# Editing a minibinder against RimM

A methionine in a loop of ribosome maturation factor RimM, from Tropheryma whipplei, offers a binder a flexible, nonpolar side chain to lean against. The site around it mixes leucines and prolines with polar and acidic groups.

Target sequence: MLLRVGVLLRPYGLHGGLFVSVTTDLPDVRFAVSATLFCSRQLTDASDTCSVLTVRALQKKVGAVTARNRWVIFFEEVRDRTLASTLSGSLLLAEPIEDSRDSELWYDSHLVGMKVTLECRKELGRVVGVEHLPMQDLLVVETKAGSVLLPFVKSIVTSVSDGEIIVNPPGGMFVSQVDSAS

Starting minibinder, 66 residues: NRERELEQVAVAFLSALQLMREGRATPAEMRRAFEYVAQVMRKFGISHRELVALLRRYGRKYRPRQ

That methionine is the target's Met135. All structures and binding effects here are computed, so however believable they seem, none is a measurement. Each mutant carries one binder edit and is compared with the baseline, the best design up to that point.

## Met20Ser

Q: What does Met20Ser do in the first helix?

A: It is predicted to diminish binding. Met20 rests on the target's Pro151, and the mutant cannot be placed reliably. Serine is probably too short and polar to cover the proline ring.

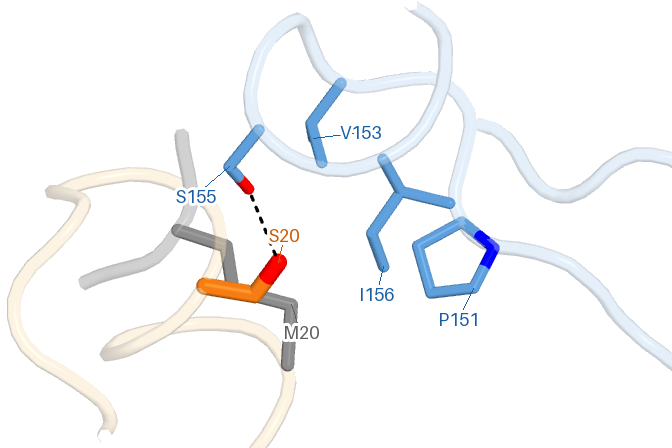
Met20Ser, with the old side chain in gray, the new in orange, and target Pro151, Val153, Ser155 and Ile156 in blue. In every panel, a dashed line is a polar contact in that particular model; the text counts only contacts that most of the models share.

## Pro27Arg

Q: How does Pro27Arg fare in the second helix?

A: Predicted binding is stronger, and the edit joins the baseline. Proline only grazes the target's Pro170. Arginine lies against Asn168 and Pro170, and hydrogen-bonds to the Asn168 side chain and the backbones of Ser155, Asn168 and Pro169. Its reach and hydrogen-bond donors seem to suit these target loops. Elsewhere, binder Arg31 gains target Gly171, while contacts with target Leu138 and Ser176 lapse.

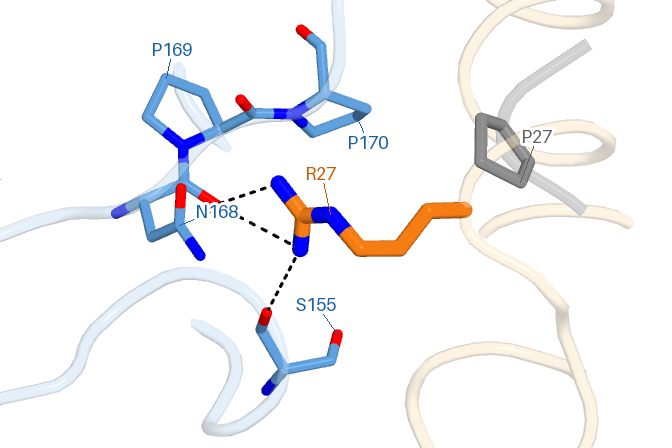
Pro27Arg beside target Ser155, Asn168, Pro169 and Pro170.

## Arg21Glu

Q: What if Arg21Glu reverses a charge in the first helix?

A: The predicted loss is large. Arg21 hydrogen-bonds to the backbone of target Met135, and the mutant has no dependable binding arrangement. Glutamate cannot donate such a bond, and its charge may be unwelcome here.

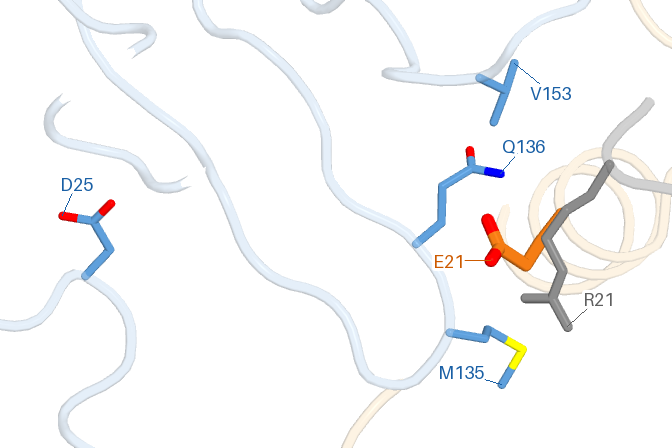
Arg21Glu with target Asp25, Met135, Gln136 and Val153.

## Phe34Met

Q: What follows when Phe34Met removes a ring from the second helix?

A: The edit is predicted to destabilize the complex. Phe34 sits against target Pro151 and Pro170, whereas the mutant's placement is uncertain. Aromatic faces pair well with prolines, a fit that a flexible chain may not reproduce.

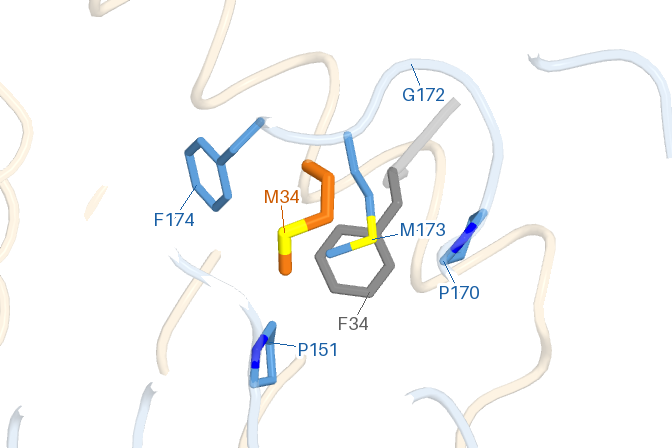
Phe34Met among target Pro151, Pro170, Met173 and Phe174.

## Met41Glu

Q: And Met41Glu, farther along that helix?

A: Predicted binding is much weaker. Met41 touches target Val175, and no convincing complex emerges with glutamate. Placing a charge against a nonpolar side chain is the likely cost.

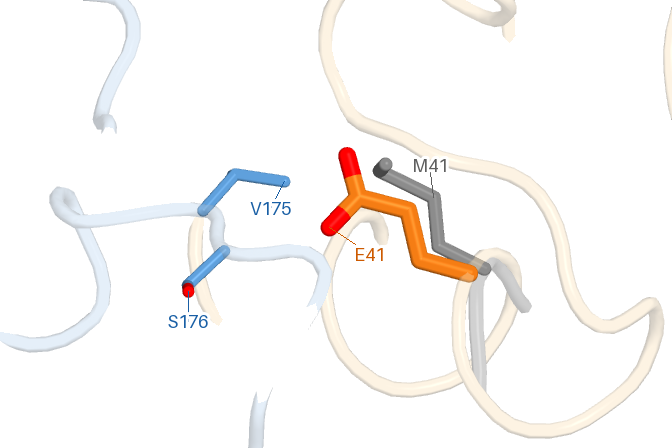
Met41Glu, overlaid on the earlier pose, near target Val175 and Ser176.

## Ser47Tyr

Q: What does Ser47Tyr do between the second and third helices?

A: It is predicted to diminish binding sharply. Ser47 only brushes target Gln177, and the mutant cannot be positioned with confidence. So faint a contact explains little, though the loop may lack room for a ring.

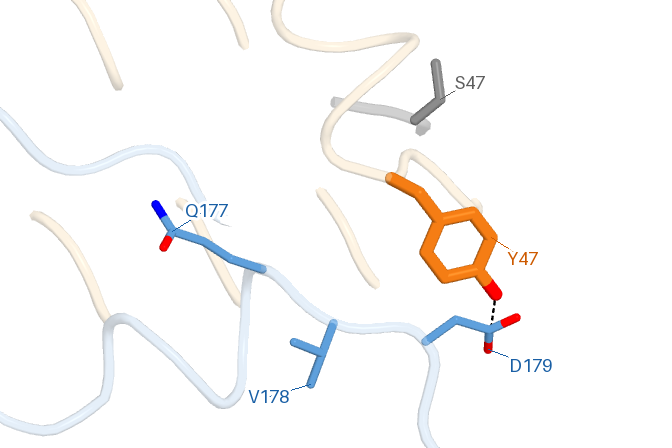
Ser47Tyr near target Gln177, Val178 and Asp179.

## Arg21Trp

Q: How does Arg21Trp compare with the baseline?

A: It brings a predicted loss. Tryptophan lies on target Met135 and Gln136 but gives up arginine's bond to the backbone. The binder shifts and its Phe34 leaves target Pro170, perhaps to accommodate the bulky double ring.

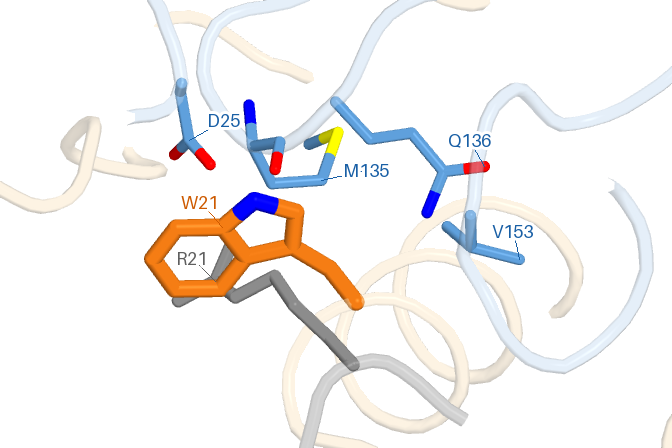
Arg21Trp with target Asp25, Met135, Gln136 and Val153.

## Arg63Phe

Q: What happens with Arg63Phe in the binder's tail?

A: It is predicted to stabilize the complex and is carried forward with Pro27Arg. A salt bridge to target Asp25 gives way to packing on Met135, plausibly a good trade because aromatic rings associate well with methionine.

As the binder shifts, its Leu17 gains target Leu138 and a backbone hydrogen bond to Gln136, and its Arg21 settles against Gln136. In exchange, binder Arg27, Phe34 and Tyr62 lose target Ser155, Pro170 and Met135, respectively.

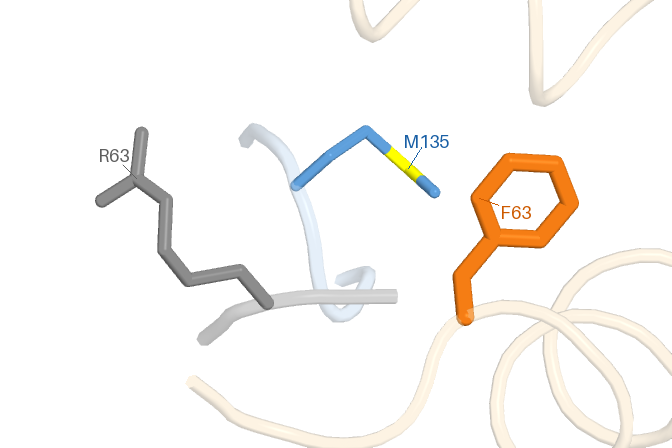
Arg63Phe beside target Met135, with the old binder overlaid on the new pose.

## Phe34Ile

Q: What comes of the branched side chain of Phe34Ile?

A: A large predicted loss. Phe34 now meets target Pro151 and Met173, but isoleucine holds no lasting contact, probably for lack of reach. Binder Leu17 and Gln18 also lose target Met135, and Leu17 drops its bond to Gln136.

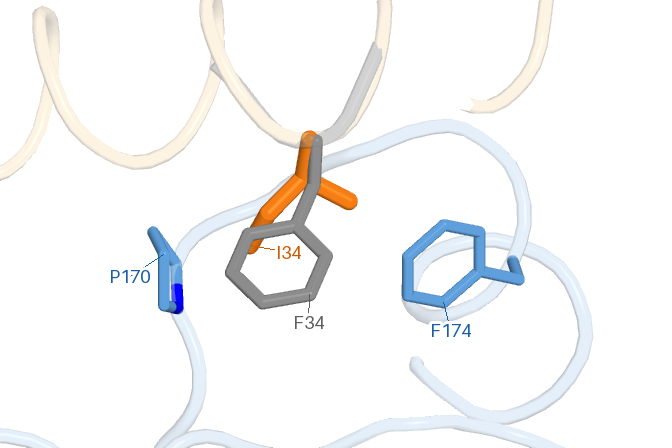
Phe34Ile near target Pro170 and Phe174, with the old binder overlaid on the new pose.

## Leu17His

Q: How does Leu17His fare in the first helix?

A: It is predicted to destabilize the complex severely. Leu17 nestles among target Met135, Gln136 and Leu138, and histidine leaves no trustworthy pose. A polar ring seems ill suited to this largely greasy patch.

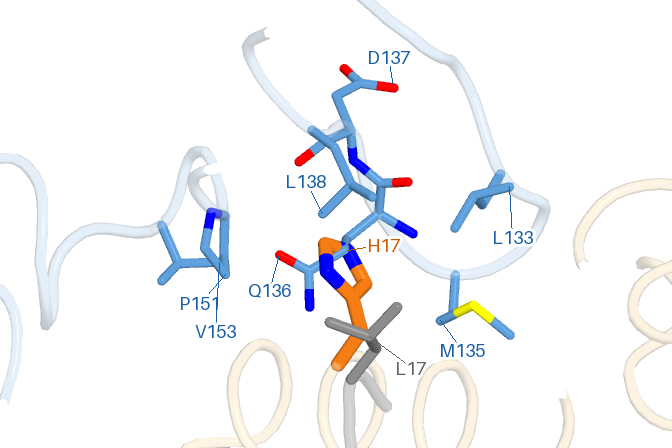
Leu17His, overlaid on the earlier pose, among target Met135, Gln136, Leu138 and Pro151.

## Leu55Phe

Q: What if Leu55Phe adds bulk to the third helix?

A: Predicted binding is weaker. Both side chains touch target Leu133, but the binder moves: its Leu17 loses the bond to target Gln136, and its Arg27 leaves Pro170. The ring may be nudging distant contacts out of place.

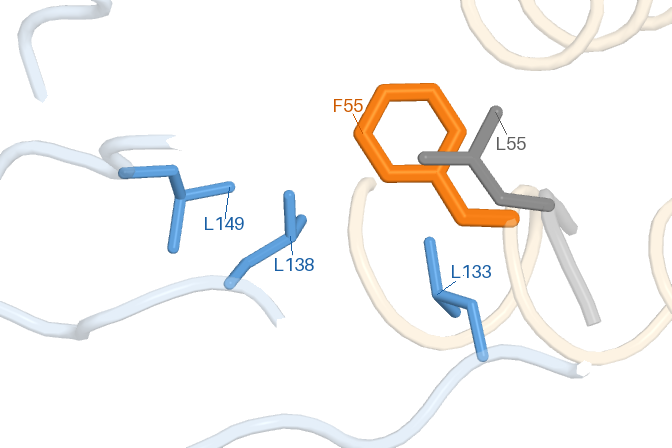
Leu55Phe with target Leu133, Leu138 and Leu149.

## Arg21Phe

Q: What does a single ring do, in Arg21Phe?

A: Predicted binding is about unchanged, and the baseline keeps arginine. Phenylalanine retains contact with target Gln136 while losing both the packing and the hydrogen bond at Met135. That bond therefore appears dispensable with a suitable replacement.

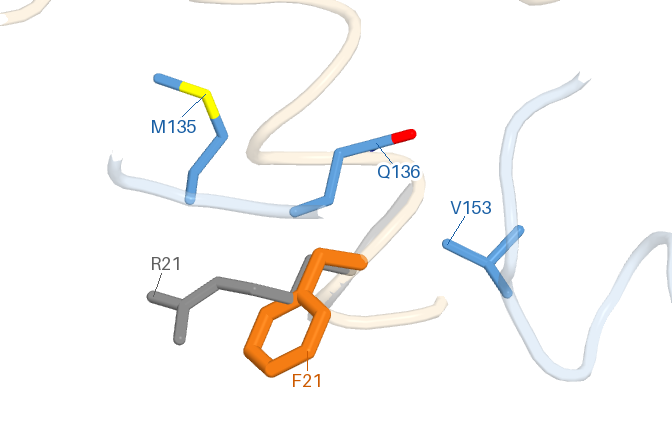
Arg21Phe beside target Met135, Gln136 and Val153.

## Leu14Gly

Q: What if Leu14Gly strips a side chain from the first helix?

A: The edit is predicted to boost binding and enters the baseline. Leucine presses on target Met135, which glycine hardly reaches. Binder Arg21 gains a backbone hydrogen bond to target Gln136, while binder Arg42 and Arg56 pick up Ser180 and Leu133. Binder Leu17 loses Leu138 and its bond to Gln136, and binder Gln18 leaves Met135. Less crowding around the methionine may help, but the contacts do not settle the cause.

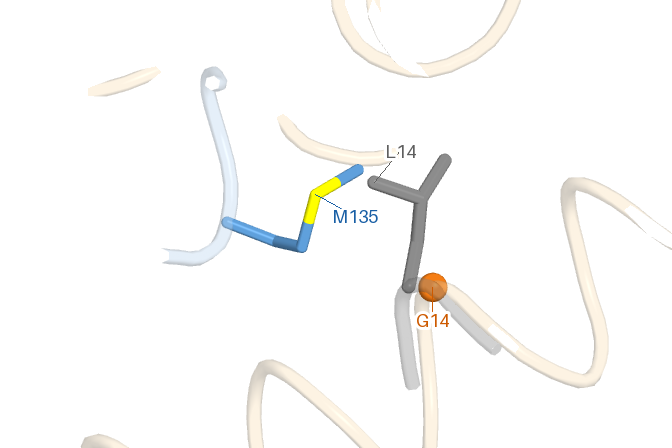
Leu14Gly beside target Met135, with the old binder overlaid on the new pose.

## Leu17Ile

Q: How does a swap of isomers, Leu17Ile, turn out?

A: Predicted binding is far weaker. Isoleucine keeps target Gln136 but trades Met135 for Pro151. The binder shifts, making some new contacts but losing its Arg21 bond to Gln136, its Met30 contact with Ile156 and its Phe34 contact with Gln177. Shape apparently matters here as well as nonpolar character.

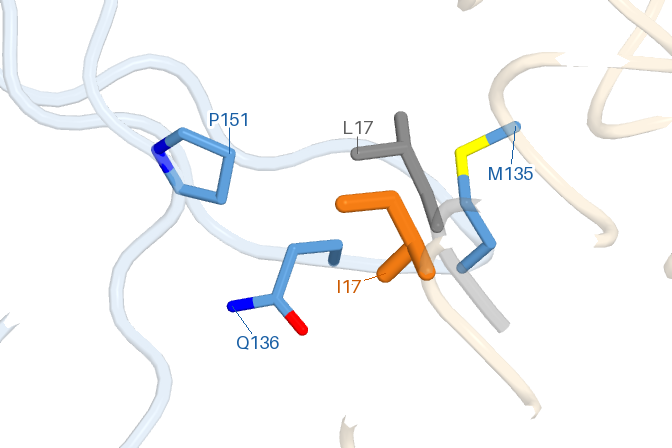
Leu17Ile with target Met135, Gln136 and Pro151, the old binder overlaid on the new pose.

## Arg21Ile

Q: And Arg21Ile, one helical turn away?

A: It is predicted to diminish binding greatly. Isoleucine touches target Met135 and Gln136 but hydrogen-bonds to neither. Despite gains elsewhere, the displaced binder loses second-helix contacts with target Ile156, Gln177 and Ser180. Since phenylalanine is tolerated on an earlier baseline, the branched shape may matter more than the missing charge.

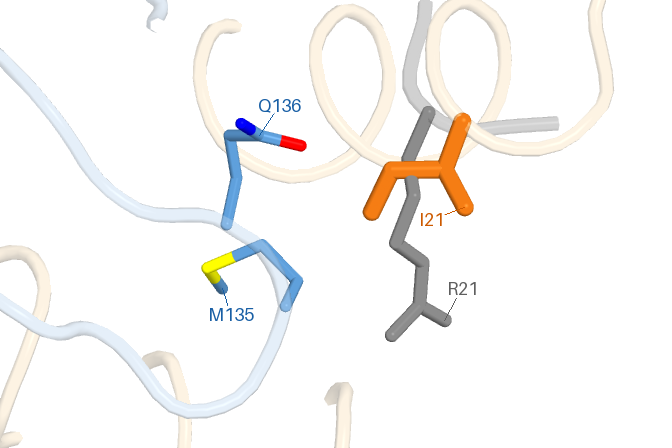
Arg21Ile beside target Met135 and Gln136, with the old binder overlaid on the new pose.

## Val52Tyr

Q: What does Val52Tyr do in the third helix?

A: It brings a steep predicted loss. Tyrosine meets target Glu131 and Leu149 just as valine does, while binder Arg42 loses target Ser180. Crowding is possible, but these contacts do not account for so large an effect.

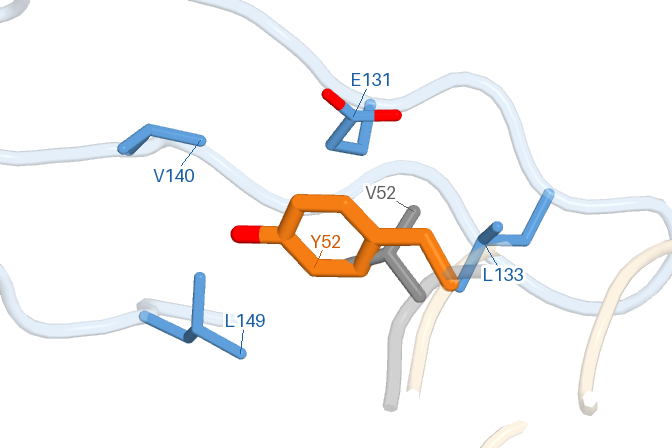
Val52Tyr among target Glu131, Leu133, Val140 and Leu149.

## Phe34Met alongside Gly14 and Phe63

Q: How does Phe34Met fare on this baseline?

A: It is predicted to destabilize the complex strongly. Methionine keeps target Met173 and Gln177 but misses Pro151, although binder Arg27 regains its bond to target Ser155. Together with the other edits at this position, this suggests that the ring's fit against Pro151 matters.

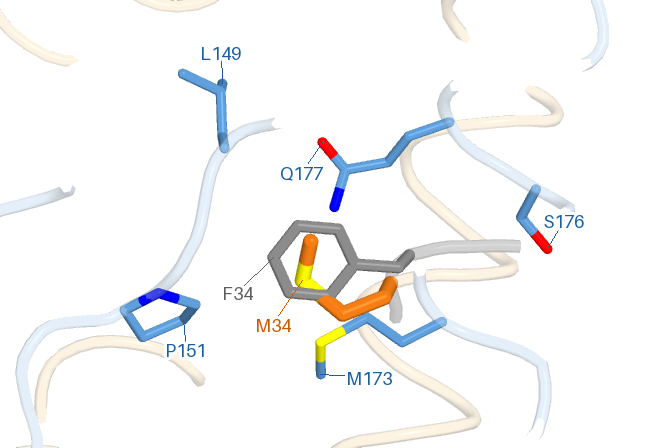
Phe34Met with target Leu149, Pro151, Met173, Ser176 and Gln177.

## The combined edits

The best design carries Leu14Gly, Pro27Arg and Arg63Phe. Its interface is modelled with confidence, and its predicted binding is far stronger than that of the start.

Final sequence: NRERELEQVAVAFGSALQLMREGRATRAEMRRAFEYVAQVMRKFGISHRELVALLRRYGRKYFPRQ

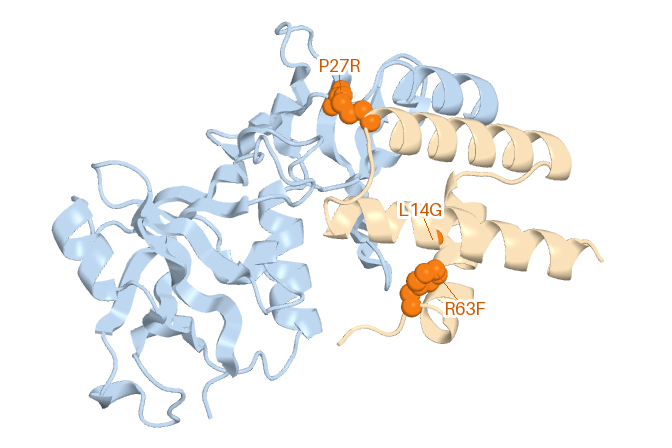
The whole final complex, with the target pale blue, the binder pale orange and the side chains that differ from the start as orange spheres.

## What RimM wants from a binder

Around the target's Met135 and Gln136, the predictions favor leucine at binder position 17, phenylalanine at 63 and glycine over leucine at 14. Position 21 suits arginine, with phenylalanine comparable where tried. Target Pro151 is best covered by binder Met20 and Phe34, and the loop at target Asn168 and Pro169 favors a long hydrogen-bond donor, arginine, at 27. Against the target's strands, the modest nonpolar side chains of binder Val52 and Leu55 are preferred, beside a salt bridge from Arg56 to target Glu131.

In the binder, the predictions disfavor glutamate at 21 or 41, serine at 20, histidine at 17, tryptophan at 21 and aromatic bulk at 47, 52 or 55. They also discourage treating nonpolar residues as interchangeable: isoleucine at 17, 21 or 34 and methionine at 34 all bring predicted losses.